# Substitutions in a nanobody designed against a STAS domain protein

The target is a STAS domain-containing protein from Actinocrinis sp.

Target sequence: MERFEVGVGPAEEGDRVVTVRGELDLAAADQLWETIEPLLLPGTLVVLDGMDMTFLDSSGLRVLLQAHKRAESEGAVFRIVAPQQAVQRVLDLAGAAGYLQMRDDVPSALAG

Starting nanobody, numbered sequentially rather than by an antibody scheme: EVQLVESGGGLVQAGGSLRLSCVASGITSMISIWAWYRQPPGNERDWVATISPMDLYGADSVKGRFTVSRDNAKNTLYLQMNSLEPEDTATYYCWDGMYYIWGQGTLVTVSS

Predicted starting complex, target first:
């Protein structure tokens, strides 16, 4: 469990939860994208559960922006839970916190 | 060692245009996420716009009037400001998401 883990929860009525733990950086970026991309389908909600995401850099942020843009083009919804301050600071500095669909917790992200 | 230097600020009449530049020097990796901020006199620094490889997004207050672009060969970020209003008067800063540094700023004054 050193630096990065990603998991996909069971599918429920078009909803998918992708859980991320650890550091979302250059080393993790491709794995996260490869996990999320096939889930971004028309009518689907994908929630990134980043409750335990402890670090975000520009490479990781690029994947979040990519997932956001892909969801819009595919007719999917991509929502993000990332409450840790180190992550929120990066999102705020990049102006992404208001651009991405951020939610406070997974239940809120699933409800809309 | 790594520096961002803004330029292009000055005095312009309302309705006019200016183009700001931010040149990065001393970098070892290309900057992928860049942003413009501004600080009006007596106020906090406000986010203006961000450019990434995937997207360009900006604050509602400048939407349609300001355009961000980049020249990767020159390590330069641009802000084209059109239809300037006195409320756009501020010191403009660039920020990068690789090194997390700020430039020293360039002053834009818009007269009525």

All structures here, and every verdict on whether binding rises, falls or holds, come from computation rather than measurement.

## Variant 1: D55->S and G97->L

The binder's D55, in CDR2, forms a salt bridge with target K69 and both hydrogen-bonds to and rests against target Y99. G97, in CDR3, only grazes target S58.

Together the substitutions give a large predicted loss, and the starting sequence remains the working design. The variant cannot be placed reliably on the target. Serine gives up the negative charge and leucine adds bulk where there was no side chain, so either could be responsible.

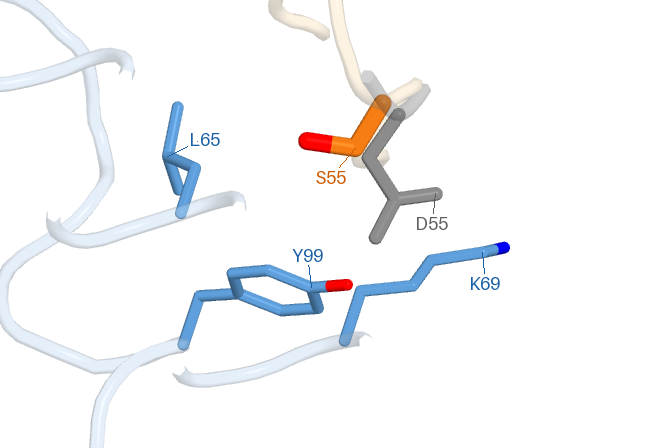
D55->S near target L65, K69 and Y99, with the variant laid onto the earlier pose, the old side chain gray, the new one orange and target residues blue. Dashes in these pictures mark polar contacts in a single prediction; the description keeps to bonds found in a majority of the models.

## Variant 2: P53->D

P53, in CDR2, lies against R62 on a target helix.

The substitution is computed to be favorable and joins the working design. D53 keeps the contact with R62 and adds a salt bridge to it. The gain probably comes from giving the positively charged arginine a partner, which proline cannot do.

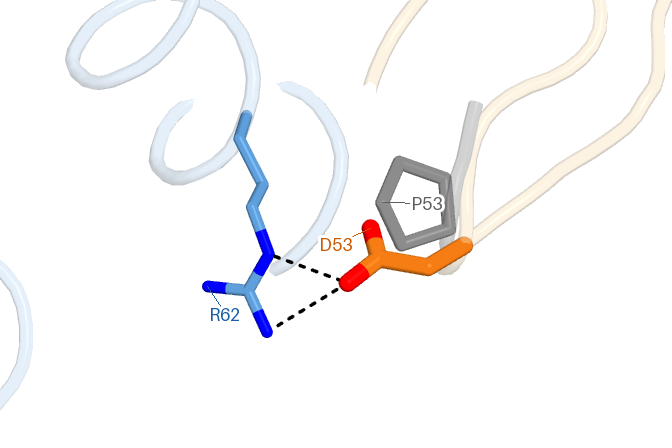
P53->D beside target R62.

## Variant 3: I33->W and W95->S

I33, in CDR1, touches target S58 and L61. W95, in CDR3, covers target L93 and A94.

This variant is a much poorer predicted binder, with no dependable binding geometry, and is dropped. Tryptophan may crowd position 33, while serine may leave a nonpolar patch uncovered at 95. The two effects cannot be separated.

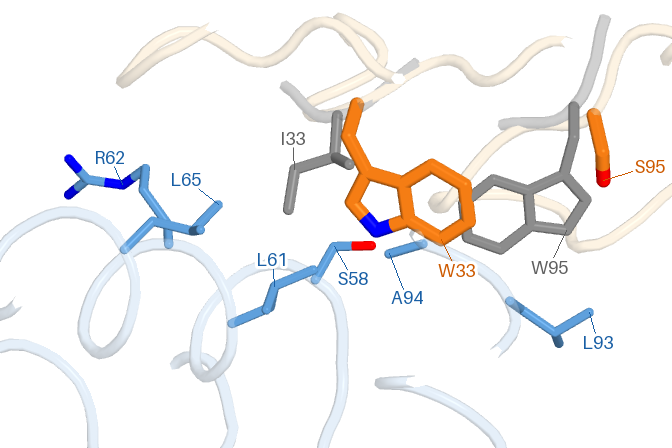
I33->W and W95->S with target S58, L61, R62, L65, L93 and A94.

## Variant 4: Y57->L

Y57, in CDR2, lies against target L65, G95, A96 and Y99, and hydrogen-bonds to the backbone of target A94.

Leucine is predicted to be highly damaging, so Y57 stays. No convincing complex emerges. Leucine is hydrophobic, but it lacks the flat ring, the reach and the hydroxyl of tyrosine, which this site probably needs in some combination.

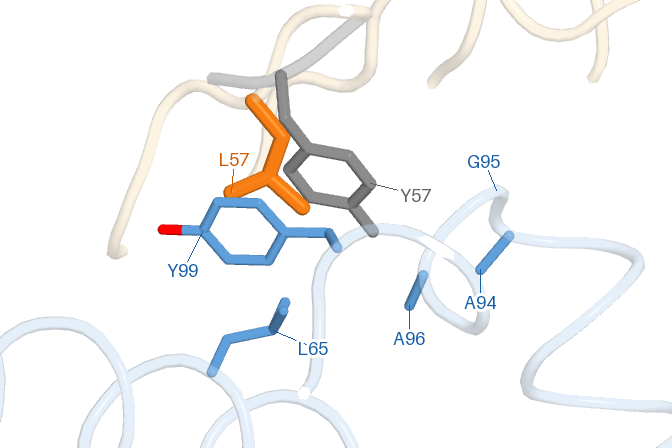
Y57->L among target L65, A94, G95, A96 and Y99.

## Variant 5: I33->A

This substitution shortens the CDR1 isoleucine that meets S58 and L61 on the target helix.

The result is a large predicted loss, and the working design keeps I33. A33 no longer reaches S58 and only brushes L61. A methyl group is probably too small to fill the space against the helix, giving up the hydrophobic contact that isoleucine supplies.

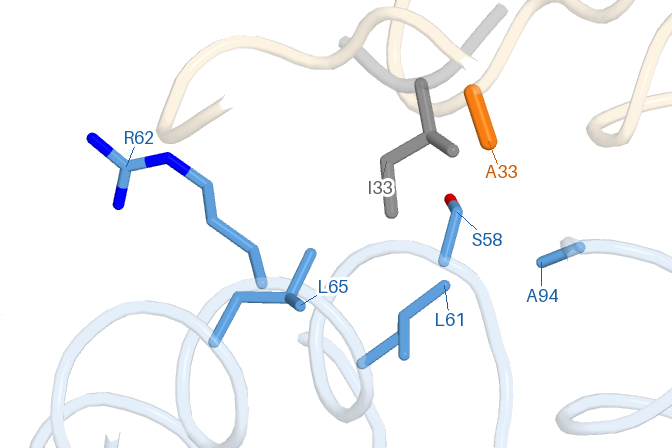
I33->A facing target S58, L61, R62, L65 and A94.

## Variant 6: Y57->P

Proline replaces the CDR2 tyrosine that spans target L65, G95, A96 and Y99 and bonds to the target's A94 backbone.

The change is computed to be strongly unfavorable and is not kept. The binder's placement becomes uncertain. Proline has neither the reach nor the hydrogen-bonding group of tyrosine, and its constrained backbone may also disturb the end of CDR2.

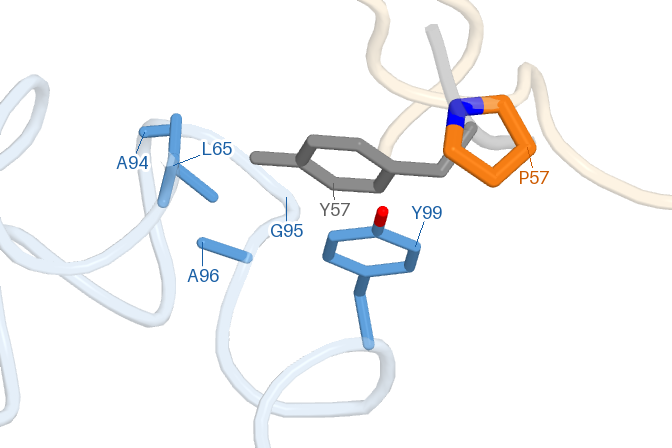
Y57->P with target L65, A94, G95, A96 and Y99.

## Variant 7: D53->F and Y100->R

The binder's D53 is salt-bridged to target R62, and its Y100, in CDR3, rests on target V90 and L93.

The pair is predicted to be severely damaging and is discarded, with no trustworthy model of the complex. Phenylalanine cannot form the salt bridge, and arginine would bring a charge to a nonpolar patch. Either mismatch, or both, could explain the result.

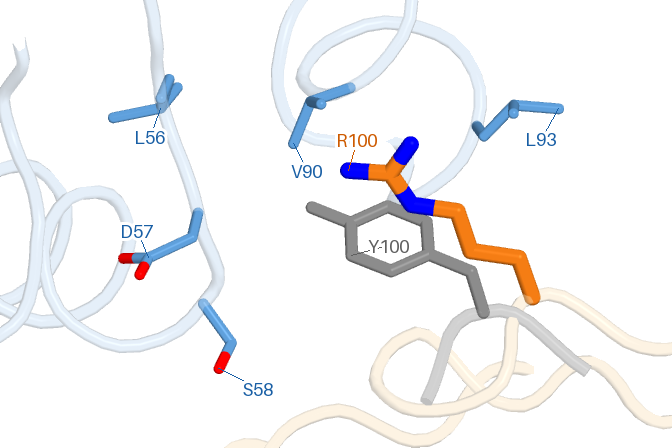
Y100->R near target L56, D57, S58, V90 and L93.

## Variant 8: M54->D

M54, in CDR2, touches target R62 and Q66.

Aspartate is predicted to be tolerated, with about the same binding, and the working design retains M54. D54 keeps the Q66 contact, loses R62 and gains a backbone hydrogen bond with target K69. These changes may roughly cancel. The added negative charge forms no salt bridge, despite the basic residues nearby.

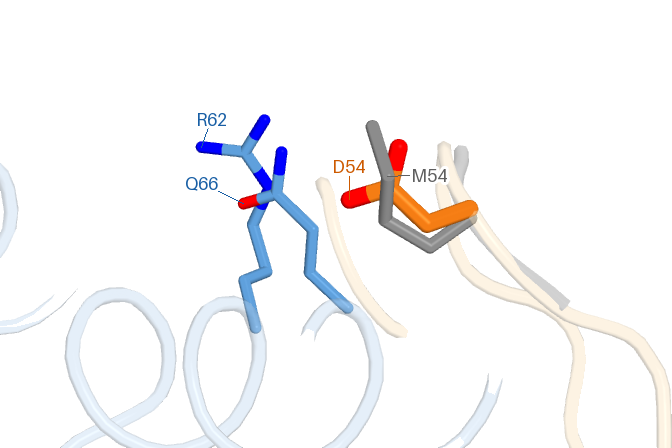
M54->D beside target R62 and Q66.

## Variant 9: S52->G

S52, in CDR2, makes only a marginal contact with target L65.

The glycine variant is a poorer predicted binder, so serine stays. G52 has no consistent contact with the target, and the binder's D55 now leans on target L65 instead of target Y99. Serine may matter chiefly for holding the loop in shape, since glycine allows more backbone freedom.

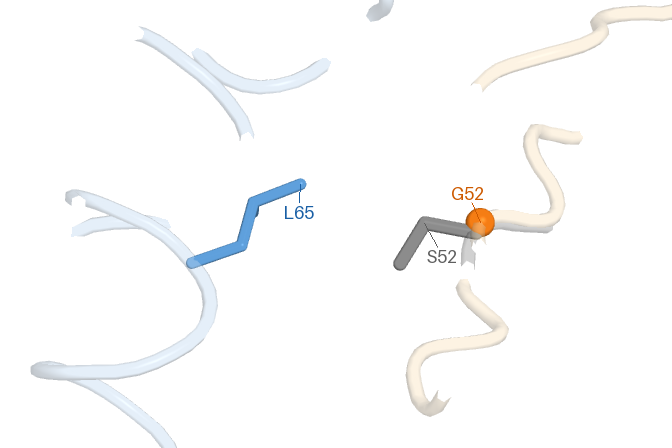
S52->G next to target L65.

## Variant 10: D55->W

Here a large aromatic group replaces the CDR2 aspartate that pairs with target K69 and hydrogen-bonds to target Y99.

A large predicted loss follows, and D55 is retained. The modelled complex is too uncertain to assign new contacts. Tryptophan has no carboxylate to offer the lysine or the tyrosine hydroxyl, and it may also be too big for the site.

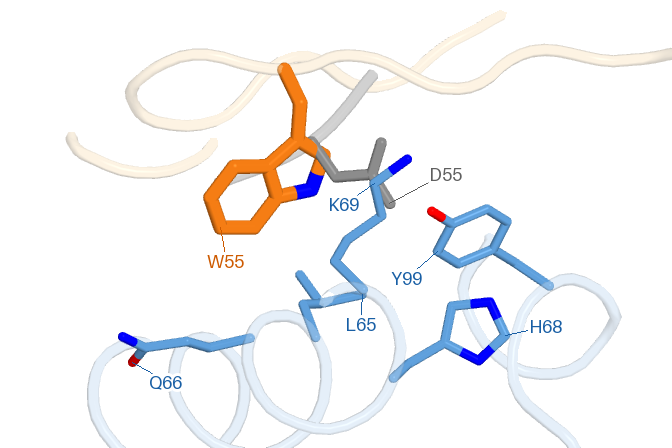
D55->W with target L65, Q66, H68, K69 and Y99.

## Variant 11: D53->N and D55->G

Both aspartates lie in CDR2. D53 pairs with target R62, while D55 engages target K69 and Y99.

The combination is computed to be very unfavorable and is set aside. No reliable binding arrangement is found. Asparagine keeps the shape of aspartate without its charge, and glycine removes the side chain altogether. Losing both charges opposite a basic stretch of helix is a plausible cause, though the share of each is unknown.

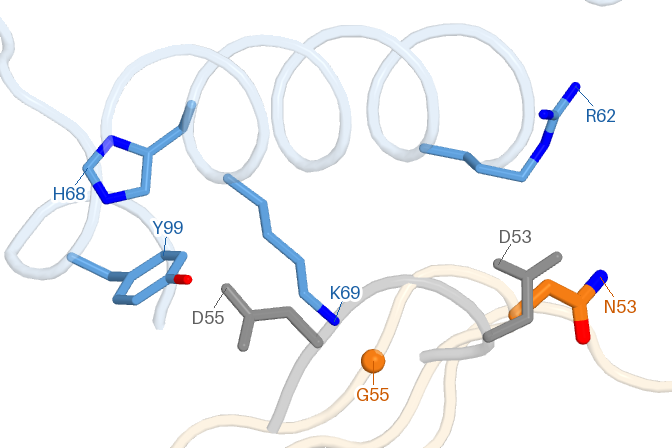
D53->N and D55->G near target R62, H68, K69 and Y99.

## Variant 12: I33->V and Y57->S

The binder's I33 meets target S58 and L61. Its Y57 contacts target L65, the A94 to A96 stretch and Y99.

This is a far poorer predicted binder, with no well-defined position on the target, and the working design is unchanged. Serine keeps a hydroxyl but cannot hold it as far out as tyrosine does. Given the earlier results at 57, that may be explanation enough, so the effect of valine at 33 remains open.

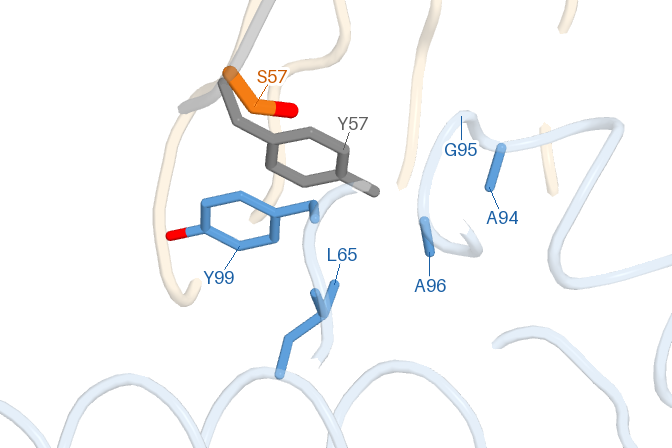
Y57->S with target L65, A94, G95, A96 and Y99, the variant laid onto the earlier pose.

## Variant 13: D53->A

This substitution removes the CDR2 carboxylate that lies against target R62 and forms a salt bridge with it.

Alanine is predicted to be very damaging, and D53 stays. A53 makes no lasting contact with the target, and a new hydrogen bond from binder S32 to target S58 does not compensate. The original proline also lacked a charge but still touched R62. Alanine offers neither charge nor contact, which may explain the size of the loss.

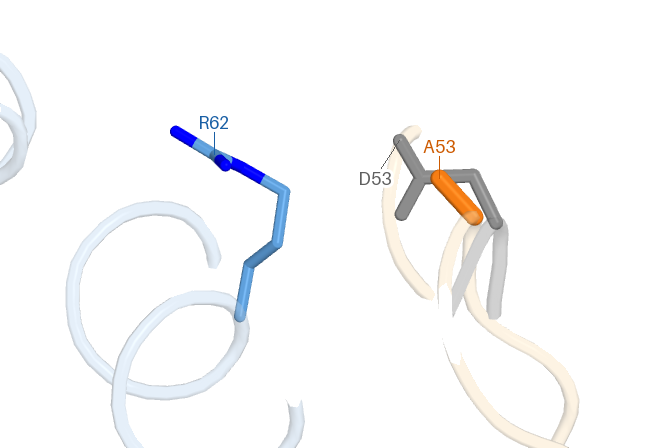
D53->A beside target R62.

## Variant 14: G97->D

G97, in CDR3, is only just in contact with target S58.

Aspartate is computed to be unfavorable and is not carried forward. D97 makes a fuller contact with S58, so the contacts alone do not explain the loss. One possibility is that the carboxylate is partly shielded from water without gaining a positive partner.

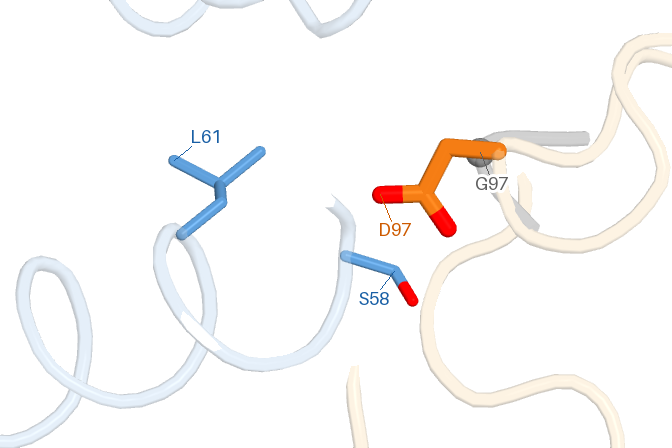
G97->D near target S58 and L61.

## Variant 15: I33->H

Histidine takes the place of the CDR1 isoleucine that sits against target S58 and L61.

The predicted loss is large, and isoleucine is kept. The variant has no credible docked position. A flat, polar imidazole is probably a poor substitute for a branched hydrocarbon next to the target's leucine.

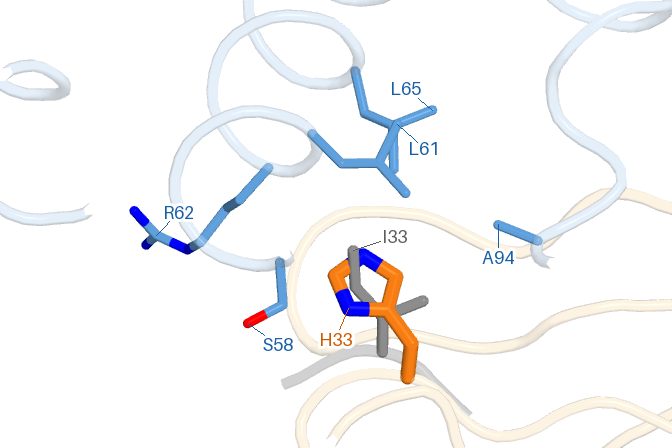
I33->H facing target S58, L61, R62, L65 and A94.

## Variant 16: I33->Y

The same CDR1 residue, in contact with target S58 and L61, now becomes tyrosine.

This variant is a much poorer predicted binder and is also dropped. Its orientation on the target is unresolved. With alanine apparently too small and both histidine and tyrosine faring badly, the site seems to need a nonpolar side chain of a particular size and shape.

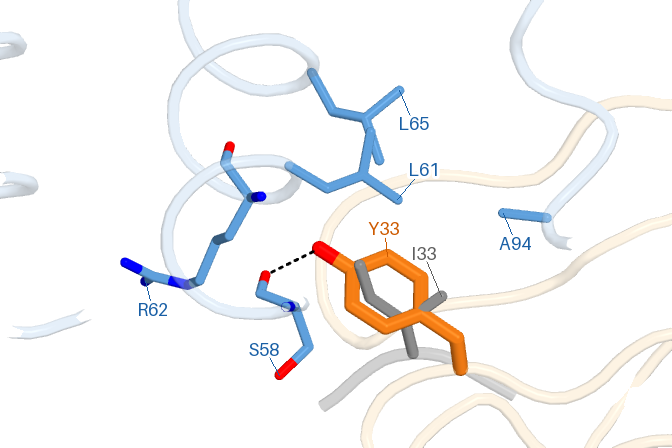
I33->Y facing target S58, L61, R62, L65 and A94.

## Variant 17: M54->L and G97->A

M54, in CDR2, lies along target R62 and Q66, while G97, in CDR3, skims target S58.

The pair is predicted to be advantageous, and both substitutions enter the working design alongside D53. L54 keeps the R62 and Q66 contacts and adds a backbone hydrogen bond with target K69. A97 settles against S58.

Leucine may offer that bond without giving up R62, as D54 did, and alanine may fill a small gap without the charge of D97. Neither is tested alone, so the gain belongs to the pair.

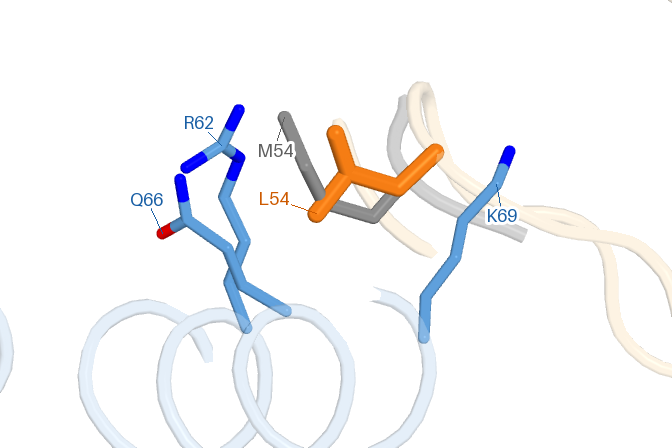
M54->L with target R62, Q66 and K69.

## Variant 18: Y57->L

This substitution returns, now in the presence of L54 and A97. Y57 still touches target L65, G95, A96 and Y99 and bonds to the target's A94 backbone.

It is again computed to be strongly unfavorable, and tyrosine stays. This time the complex can be modelled, and L57 touches only target Y99. The hydrogen bond and the other contacts are gone, which supports the idea that leucine cannot span this site.

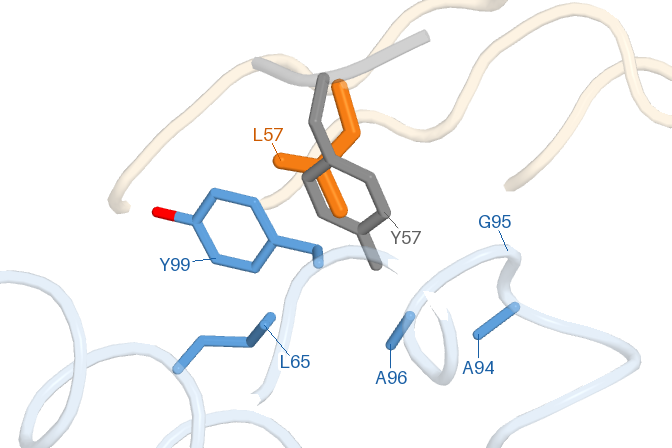
Y57->L among target L65, A94, G95, A96 and Y99.

## Variant 19: I33->A and Y57->L

In the working design, I33 now lies against target L61 and R62. Y57 retains its contacts with target L65, A94 to A96 and Y99.

The combination produces a large predicted loss and is not adopted. The binder cannot be positioned with any certainty. Each substitution is already predicted to be very damaging alone, and shrinking both side chains probably strips away too much of the contact surface.

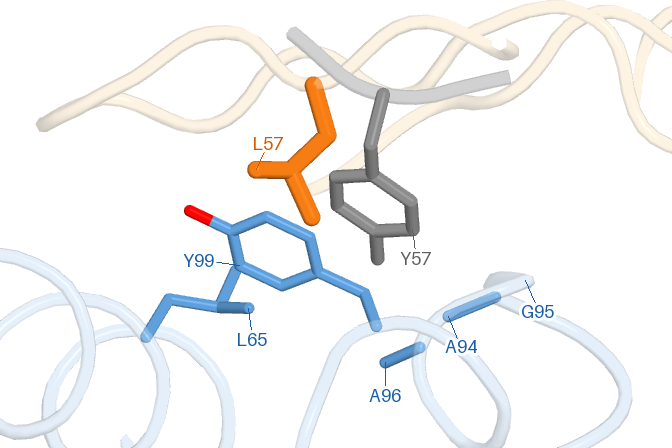
Y57->L with target L65, A94, G95, A96 and Y99.

## The resulting design

The best design overall is variant 17, which carries P53->D, M54->L and G97->A. It is a far better predicted binder than the starting nanobody, although confidence in its modelled interface is only moderate.

Final sequence: EVQLVESGGGLVQAGGSLRLSCVASGITSMISIWAWYRQPPGNERDWVATISDLDLYGADSVKGRFTVSRDNAKNTLYLQMNSLEPEDTATYYCWDAMYYIWGQGTLVTVSS

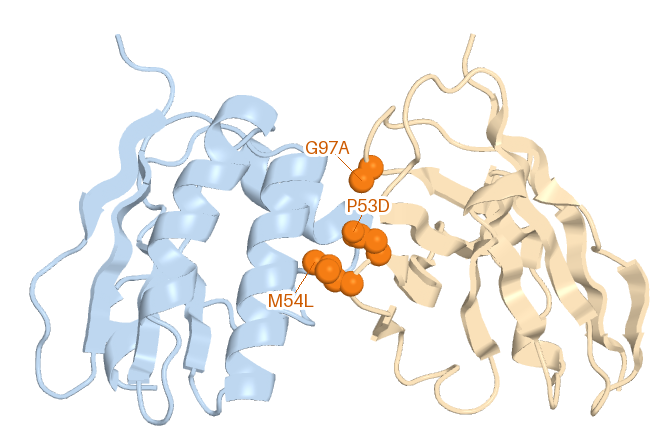
The whole final complex, with the target pale blue, the binder pale orange and the side chains that differ from the start shown as orange spheres.

## What this target wants from a binder

Along the target helix from S58 to K69, the predictions favor well-placed acidic residues and closely fitted nonpolar ones. Aspartate at binder position 53, paired with target R62, is the only substitution that gives a predicted gain on its own. Aspartate is also favored at 55, where every variant replacing it fares badly. In the final model it bonds to target Y99 but no longer forms the K69 salt bridge, so that bridge may not be essential. Further negative charge is computed to be neutral at 54 and unfavorable at 97.

The predictions favor isoleucine at binder position 33, against target L61, over alanine, histidine or tyrosine. At 57 they favor tyrosine, which reaches from target L65 to the loop at G95 and A96 while bonding to the A94 backbone. Leucine at 54 and alanine at 97 are favored as a pair, and serine is preferred to glycine at 52.

The rest of the modelled interface is largely aromatic. The binder's W95 and Y100 cover target V90, L93 and A94, and its framework W47 lies against target G95. Binder Y37 hydrogen-bonds to the backbone of target D92 and L93, and binder T50 to that of A94. None of these is substituted alone, so the case for keeping them rests mainly on their contacts.

Overall, the predictions argue against removing the charge at 53 or 55, shrinking Y57, or replacing I33 with either a much smaller side chain or a ring.